Mutating a nanobody against a DUF4258 domain protein

The starting design was a nanobody that sat with its CDR3 loop against the strands and a neighbouring helix of its target, a DUF4258 domain-containing protein from candidate-phyla bacteria. Every structure and binding outcome here came from prediction, and nothing was measured.

Target: MKFRFTHHAEYRVFIERNISAEAIKETIRTPDTVTALPDGVIKCSKKLEAGMLTVVYCKDKNTYIIITAYFK

Starting nanobody: QVQLQESGGGLVQAGESLRLSCAASGGTSSIGSMGWFRQAPGKEREFVASIVWSDGKTYAMDFVKGRFTISRDNSKNTLYLQMNSLKPEDTAVYYCAASWIDIPVDYPGDYRYWGQGTQVTVSS

Here is the predicted structure of the unmutated complex.
């Protein structure tokens, strides 16, 4: 799974929210819930040990572009 | 596409009250939270308050605590900001914003949709 972040998302997700790349990949790969948003954007959520992780992303060819991620 | 339209701004005297409204239309089922920001001339856009759309939980900055109340009317898809005891330092353009994120957020970059703003001017 190949992914990258939008410009401001990487710092907020990895540094400020302390969310790992592995948690993001797991949530995208095997989500508990999935919601379609405008413009091909997907909002998915998964219950992990640390809590309910939500990831908002879109796909550009073979790359997942992470818009944001957060624990609820 | 979510569209946001603010109203209720204007010129008031210090100590008076004002109620801002923000009507949301288009794609509103995608809204996780909404909030108010303000920007005074020469200053950065400043977070005022936010509300999680599904459960109504709110978060507000200390500088407005007790004076401003954020609320919503889900049936009208409308966000409100009740502004009491207004001071000249509250003078700013007030912006309504909406996010897909369904927890309280206070960072402008977490908000996807923005209104055009409504001017609030408080004279002494």
């Amino acid at each position: 799974m190949k992914f990258r972040f939008t410009h401001h998302a990487e710092y907020r997700v990895f540094i400020e929210r302390n969310i790992s790349a592995e948690a993001i990949k797991e949530t995208i790969r095997t989500p508990d819930t999935v919601t379609a948003l405008p413009d091909g954007v997907i909002k998915c959520s998964k219950k992990l040990e640390a809590g309910m992780l939500t990831v908002v992303y879109c796909k550009d060819k073979n790359t997942y572009i992470i818009i944001t991620a957060y624990f609820k | 596409q979510v569209q946001l339209q603010e109203s209720g701004g204007g010129l008031v005297q210090a100590g008076e009250s004002l109620r801002l409204s923000c009507a949301a239309s288009g794609g509103t089922s995608s809204i996780g939270s909404m909030g108010w920001f303000r920007q005074a001339p020469g200053k950065e856009r400043e977070f005022v308050a936010s509300i999680v759309w599904s459960d109504g939980k709110t978060y507000a900055m200390d500088f407005v605590k007790g004076r401003f109340t954020i609320s919503r009317d889900n049936s009208k898809n409308t966000l409100y900001l009740q502004m009491n005891s207004l001071k000249p330092e509250d003078t700013a353009v007030y912006y309504c914003a909406a996010s897909w994120i369904d927890i309280p957020v206070d960072y402008p970059g977490d908000y996807r949709y923005w209104g055009q703003g409504t001017q609030v001017t408080v004279s002494s």

Numbering runs sequentially along each chain, without an antibody scheme. The nanobody's Trp100, Ile101 and Ile103 lay on the target's strand surface, while Asp102 and Asp110 paired with basic side chains. Mutated residues below are the nanobody's and their partners the target's. Each step was built on, and compared with, the best design so far.

Step 1 combined p.Asp102Ile and p.Asp110Thr. Asp102 had formed salt bridges to Lys43 and Lys72 and hydrogen bonds to Tyr70, and Asp110 had bridged to Arg12 and Arg17. The pair was predicted to weaken binding greatly. No reliable pose emerged, plausibly because both basic patches lost their acidic partners.

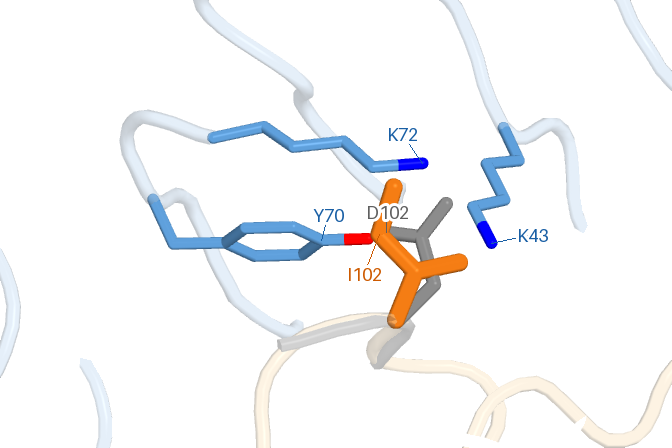
p.Asp102Ile laid onto the earlier pose, with the old side chain gray, the new one orange, and target Lys43, Tyr70 and Lys72 blue. Only one of the repeated predictions is pictured each time, with dashes for its possible hydrogen bonds; the text goes by what most predictions agree on, which may be fewer bonds.

Step 2 made p.Trp100Thr, p.Asp102Pro and p.Tyr107Leu. Trp100 had rested on Leu37, Val41 and Val56, Asp102 had held the two lysines, and Tyr107 had leaned on Arg12. The predicted effect was strongly negative. The complex could not be modelled with confidence; threonine may cover too little of the hydrophobic patch, and proline has neither a charge nor a backbone NH.

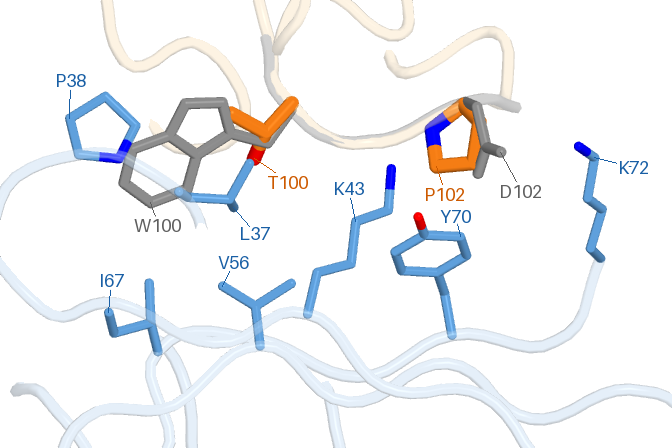
p.Trp100Thr and p.Asp102Pro laid onto the earlier pose, near target Leu37, Lys43, Val56, Tyr70 and Lys72.

In step 3, p.Asp102Leu replaced the same lysine-bound aspartate, and p.Tyr113Val replaced a ring that only grazed Pro38. The variant was far inferior by the score and had no dependable pose. Since Tyr113 touched so little, losing the aspartate was the likelier cause.

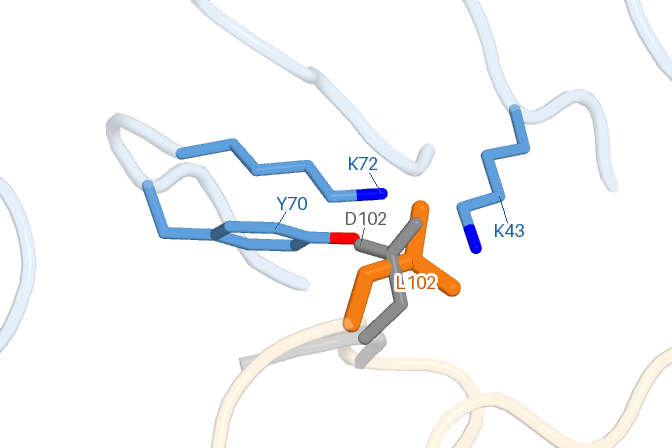
p.Asp102Leu laid onto the earlier pose, beside target Lys43, Tyr70 and Lys72.

Step 4 brought p.Trp100Tyr, p.Gly109Leu and p.Arg112Tyr. Only Trp100, on the hydrophobic patch, had made steady contact. Together they were predicted to strengthen binding, and all three were kept. Tyr100 retained the old contacts and added Ile67, Tyr112 also reached Ile67, and Leu109 met His8. The nanobody's Gln1 settled against Asp39. Broader nonpolar packing probably helped, though the credit could not be divided.

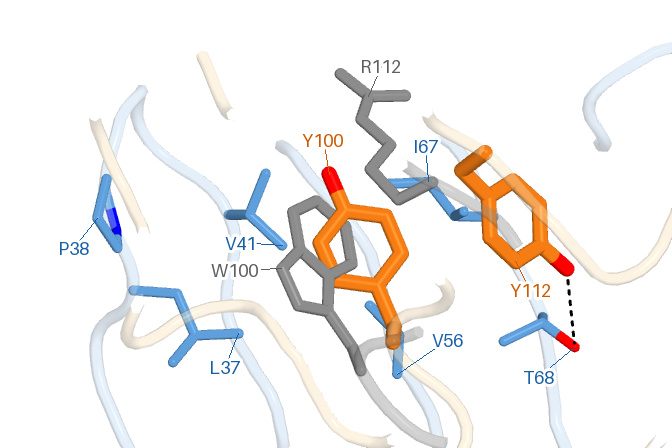
p.Trp100Tyr and p.Arg112Tyr with target Leu37, Val41, Val56 and Ile67.

Step 5 tried p.Ser29Gly, p.Ser30Gln and p.Tyr107Gly. The two CDR1 serines had brushed Leu37 and Pro38, and Tyr107 had lain against Arg12. This was predicted to be very harmful. Gln30 did pack against Leu37 and Pro38, but Gly29 made no lasting contact and Gly107 hardly reached Arg12. Two new glycines may have loosened the loops as well as removing surface.

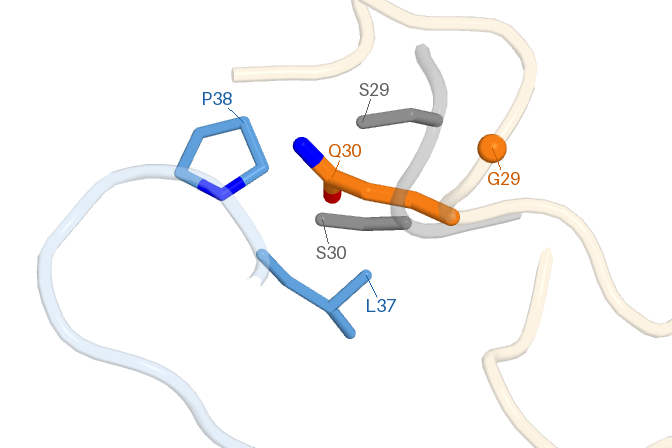
p.Ser30Gln and p.Ser29Gly beside target Leu37 and Pro38.

Step 6 joined p.Ile101Ser, p.Asp102Ser and p.Asp110Thr. Ile101 had covered Thr68 and Tyr70, and the aspartates had paired with the lysines and arginines. Predicted binding weakened sharply, leaving no trustworthy pose. Small hydroxyl side chains presumably could not stand in for the lost charges and packing.

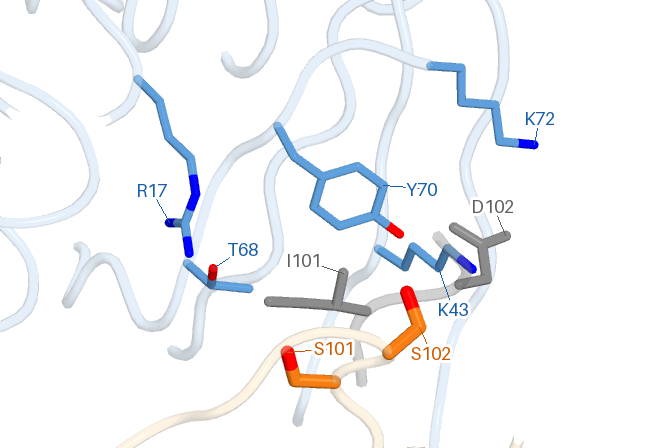
p.Asp102Ser and p.Ile101Ser near target Arg17, Lys43, Thr68, Tyr70 and Lys72.

Step 7 was p.Val52Leu, at a CDR2 position with no consistent target contact. It was predicted to be harmless but offered no gain, and was not kept. Leucine also stayed clear of the target, and Gln1's lost contact with Asp39 seemed to matter little.

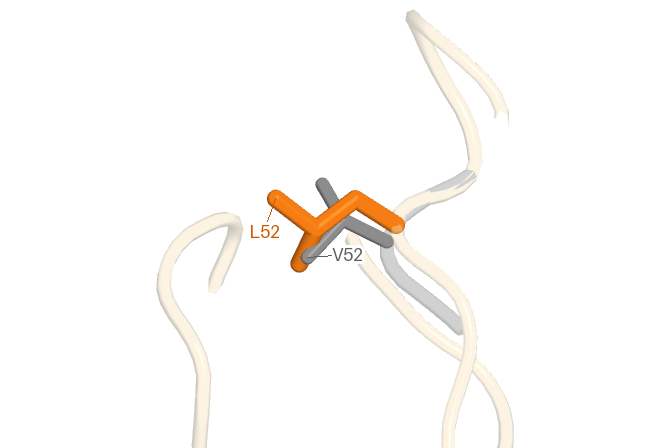
p.Val52Leu, with no target residue close enough to draw.

Step 8 paired p.Ser30Thr, at the fringe of Leu37 and Pro38, with p.Ile103Asp, where isoleucine had packed against Tyr70 and Lys72. The predicted effect was heavily negative, and the pose became uncertain. Even beside a lysine, position 103 may need nonpolar bulk more than an opposite charge, although the threonine could have contributed.

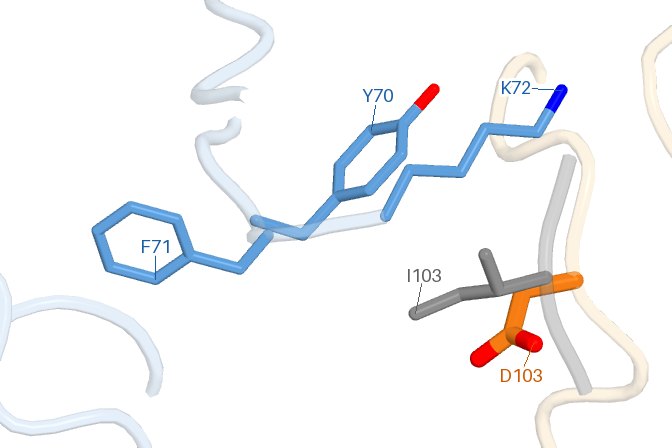
p.Ile103Asp laid onto the earlier pose, near target Tyr70, Phe71 and Lys72.

In step 9, p.Tyr107Glu replaced the ring resting on Arg12. Predicted binding was about unchanged, so tyrosine stayed. Glutamate still packed against Arg12 but formed no salt bridge, suggesting that this contact did not require an aromatic ring.

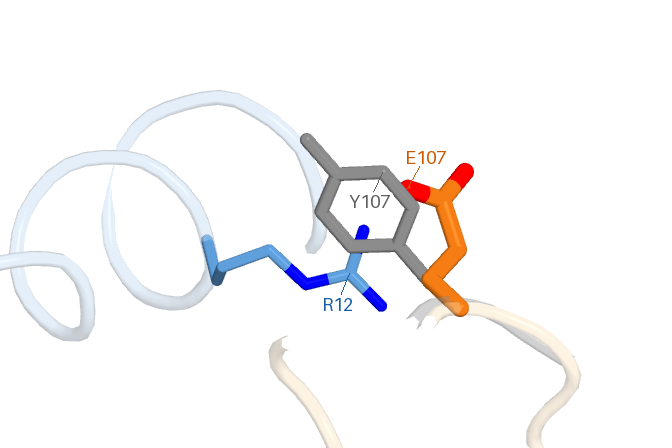
p.Tyr107Glu beside target Arg12.

Step 10 introduced p.Ser29Ile and p.Asp106Lys. Ser29 had skimmed Leu37 and Pro38, while Asp106 had no regular partner. The variant was superior by the score and became the best design so far. Ile29 now packed against both residues, whereas Lys106 stayed out of contact. The added hydrophobic fit was the likelier reason, but neither mutation was tested alone.

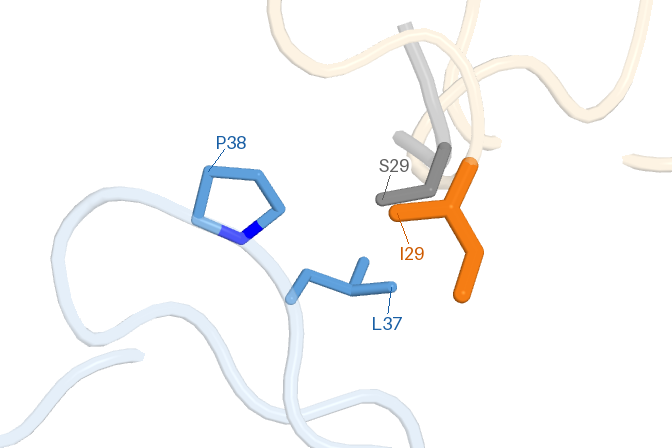
p.Ser29Ile beside target Leu37 and Pro38.

Step 11, p.Tyr112Ile, exchanged the ring lying on Ile67 for a shorter, branched side chain. It was predicted to weaken binding substantially. Ile112 scarcely reached Ile67, Tyr100 lost that contact too, and Ile29 came away from Leu37 and Pro38. A salt bridge gained between Asp102 and Lys43 did not compensate. The tyrosine apparently supported packing well beyond its own contact.

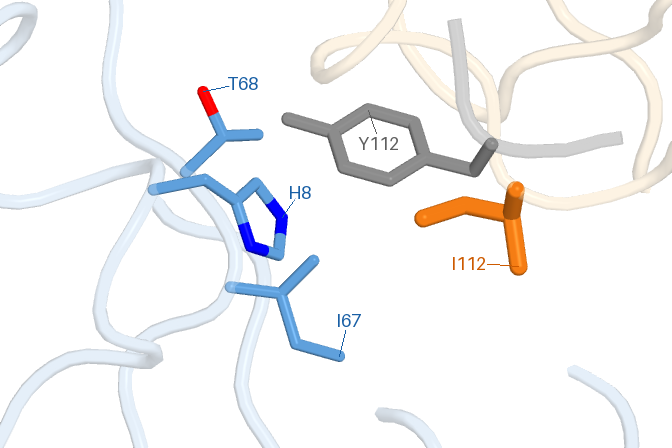
p.Tyr112Ile near target His8, Ile67 and Thr68.

Step 12 made p.Ile101Asp, where isoleucine had sat on Thr68 and Tyr70. The mutation was predicted to be helpful and was carried forward. Asp101 formed salt bridges with Arg12 and Arg17 and a hydrogen bond with Thr68, and the nanobody's Ser54 gained a hydrogen bond to Lys72. Hydrogen bonds from Tyr100 to Lys43 and from Asp102 to Tyr70 were lost. A carboxylate within reach of both helix arginines apparently outweighed those losses.

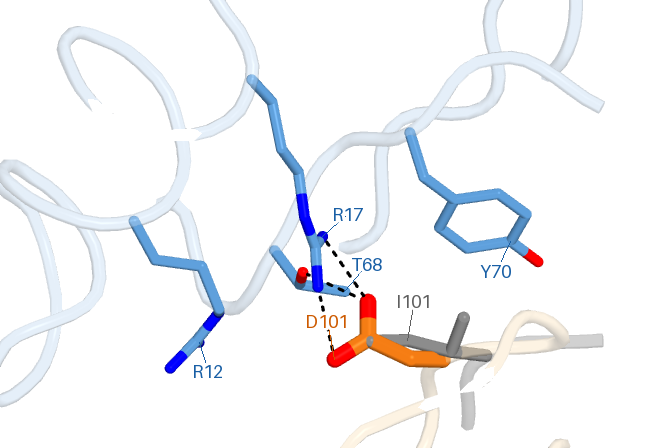
p.Ile101Asp with target Arg12, Arg17, Thr68 and Tyr70.

Step 13 combined p.Asp101Tyr and p.Asp110Pro. Asp101 had bridged both arginines, and Asp110 by then only Arg12. The result was much inferior by the score, with no convincing pose. The arginines probably lacked an acidic partner, and proline may also have distorted the loop.

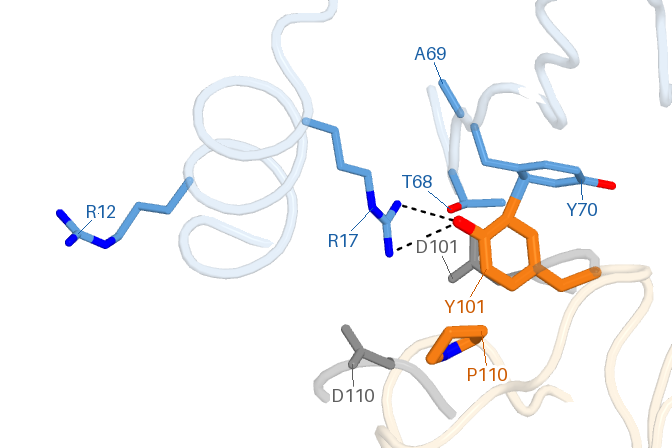
p.Asp101Tyr and p.Asp110Pro near target Arg12, Arg17, Thr68 and Tyr70.

Step 14 tried p.Tyr100Ser and p.Leu109Phe. Tyr100 had covered Leu37, Val41, Val56 and Ile67, and Leu109 had touched His8. The pair was predicted to be severely harmful, and no firm pose was found. Like threonine earlier, serine was probably too small for the patch, though phenylalanine may also have crowded His8.

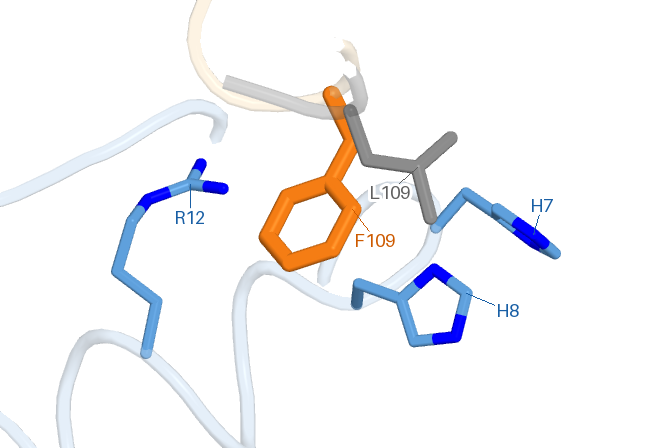
p.Leu109Phe laid onto the earlier pose, near target His7, His8 and Arg12.

Step 15 made p.Ser30Met, p.Val52Asp and p.Asp110Gln. Ser30 had been in glancing contact with Leu37 and Pro38, Val52 had come to graze Lys72, and Asp110 had paired with Arg12. The predicted effect was large and negative, without a reliable pose. Losing the salt bridge was one plausible cause among the three changes.

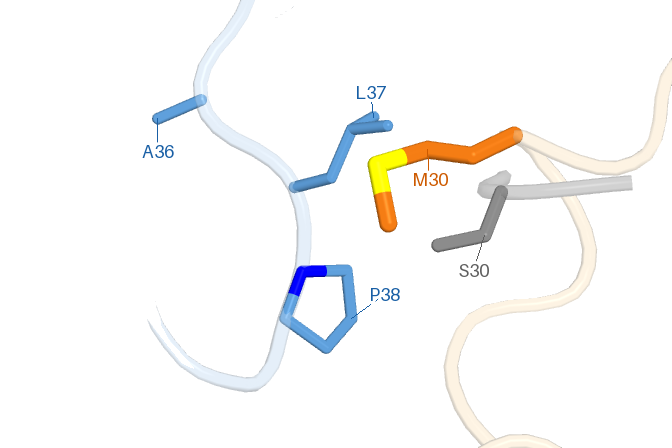
p.Ser30Met laid onto the earlier pose, near target Ala36, Leu37 and Pro38.

Step 16 was p.Tyr113Ile, at a position that no longer touched the target steadily. The predicted effect was neutral, and the mutation was set aside. Isoleucine found no partner either, and Gln1 and Ile29 lost contact with Pro38 at little apparent cost. This tolerance supported the suspicion that Asp102 had mattered more in step 3.

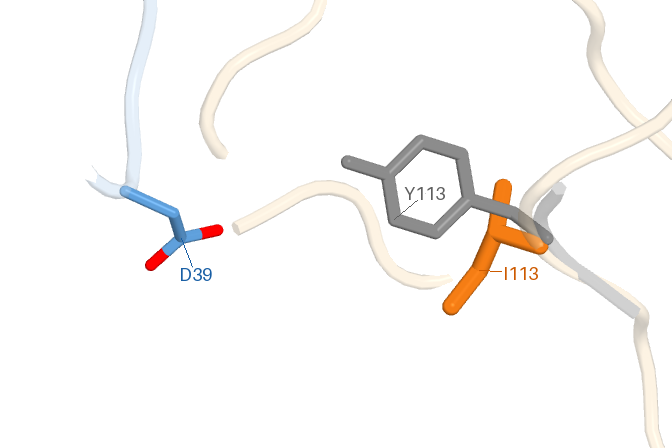
p.Tyr113Ile near target Asp39.

In step 17, p.Ile103Arg replaced the isoleucine lying against Tyr70 and Lys72. It was predicted to weaken binding markedly. Arg103 still touched Tyr70 but came close to the like-charged Arg17. The pose shifted, restoring backbone hydrogen bonds to Lys43 and Tyr70 but pulling Ile29 off Leu37 and Pro38. Repulsion probably contributed, and together with step 8 this suggested that position 103 preferred a nonpolar residue to either charge.

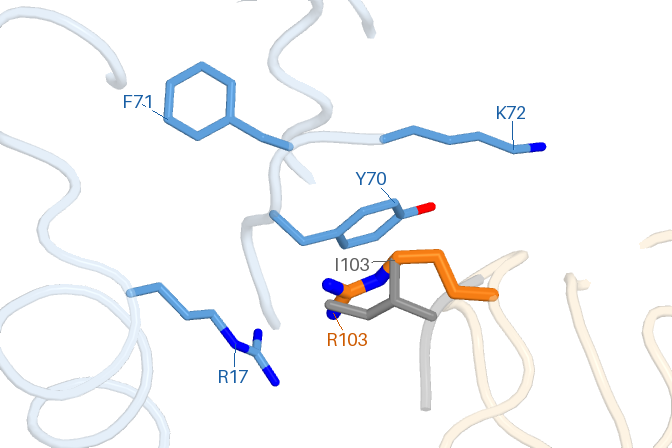
p.Ile103Arg with target Arg17, Tyr70, Phe71 and Lys72.

Step 18 combined p.Ser54Gly, p.Asp110Leu and p.Tyr113Trp. Ser54 had hydrogen-bonded to Lys72, Asp110 had bridged to Arg12, and Tyr113 had no steady partner. The variant was far inferior by the score and could not be placed confidently. Removing two polar contacts was the likely explanation.

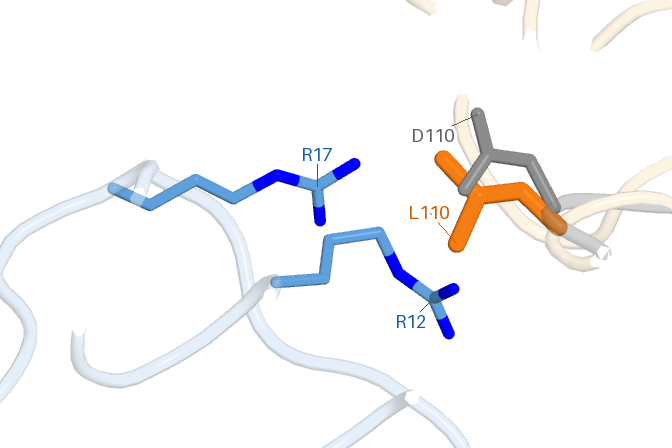
p.Asp110Leu laid onto the earlier pose, near target Arg12 and Arg17.

The best design overall came from step 12 and carried p.Ser29Ile, p.Trp100Tyr, p.Ile101Asp, p.Asp106Lys, p.Gly109Leu and p.Arg112Tyr. It was predicted to bind far better than the start, with a confidently modelled interface.

Final nanobody: QVQLQESGGGLVQAGESLRLSCAASGGTISIGSMGWFRQAPGKEREFVASIVWSDGKTYAMDFVKGRFTISRDNSKNTLYLQMNSLKPEDTAVYYCAASYDDIPVKYPLDYYYWGQGTQVTVSS

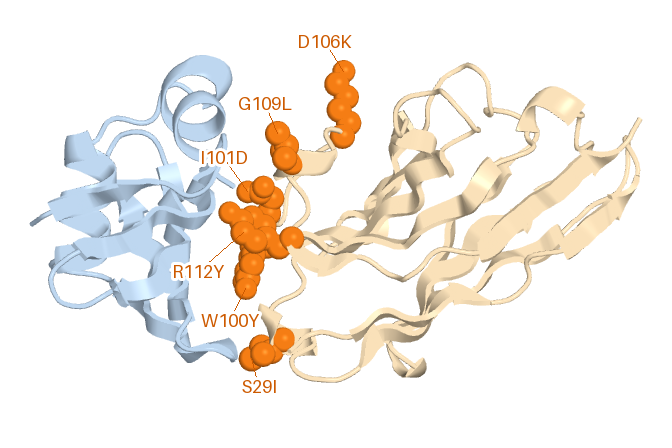
The whole final complex, with the target pale blue, the nanobody pale orange and side chains that differ from the start as orange spheres.

The predictions favored hydrophobic cover for the target's strands: an aromatic residue at nanobody position 100 over Leu37, Val41, Val56 and Ile67, isoleucine at 103 against Tyr70 and Lys72, and tyrosine rather than isoleucine at 112. Ile29 on Leu37 and Pro38, and Leu109 on His8, probably extended that cover. They also favored acids facing the target's basic residues: Asp101 for Arg12 and Arg17, Asp110 for Arg12, and Asp102 for Lys72, which the nanobody's Ser54 and Asp55 also engaged. Every variant lacking Asp102 or Asp110 fared much worse, although neither was replaced alone. Positions 52, 107 and 113 each tolerated a single substitution. The changes to avoid, on these predictions, were a small residue at 100, a charge at 103, and removal of the interface aspartates.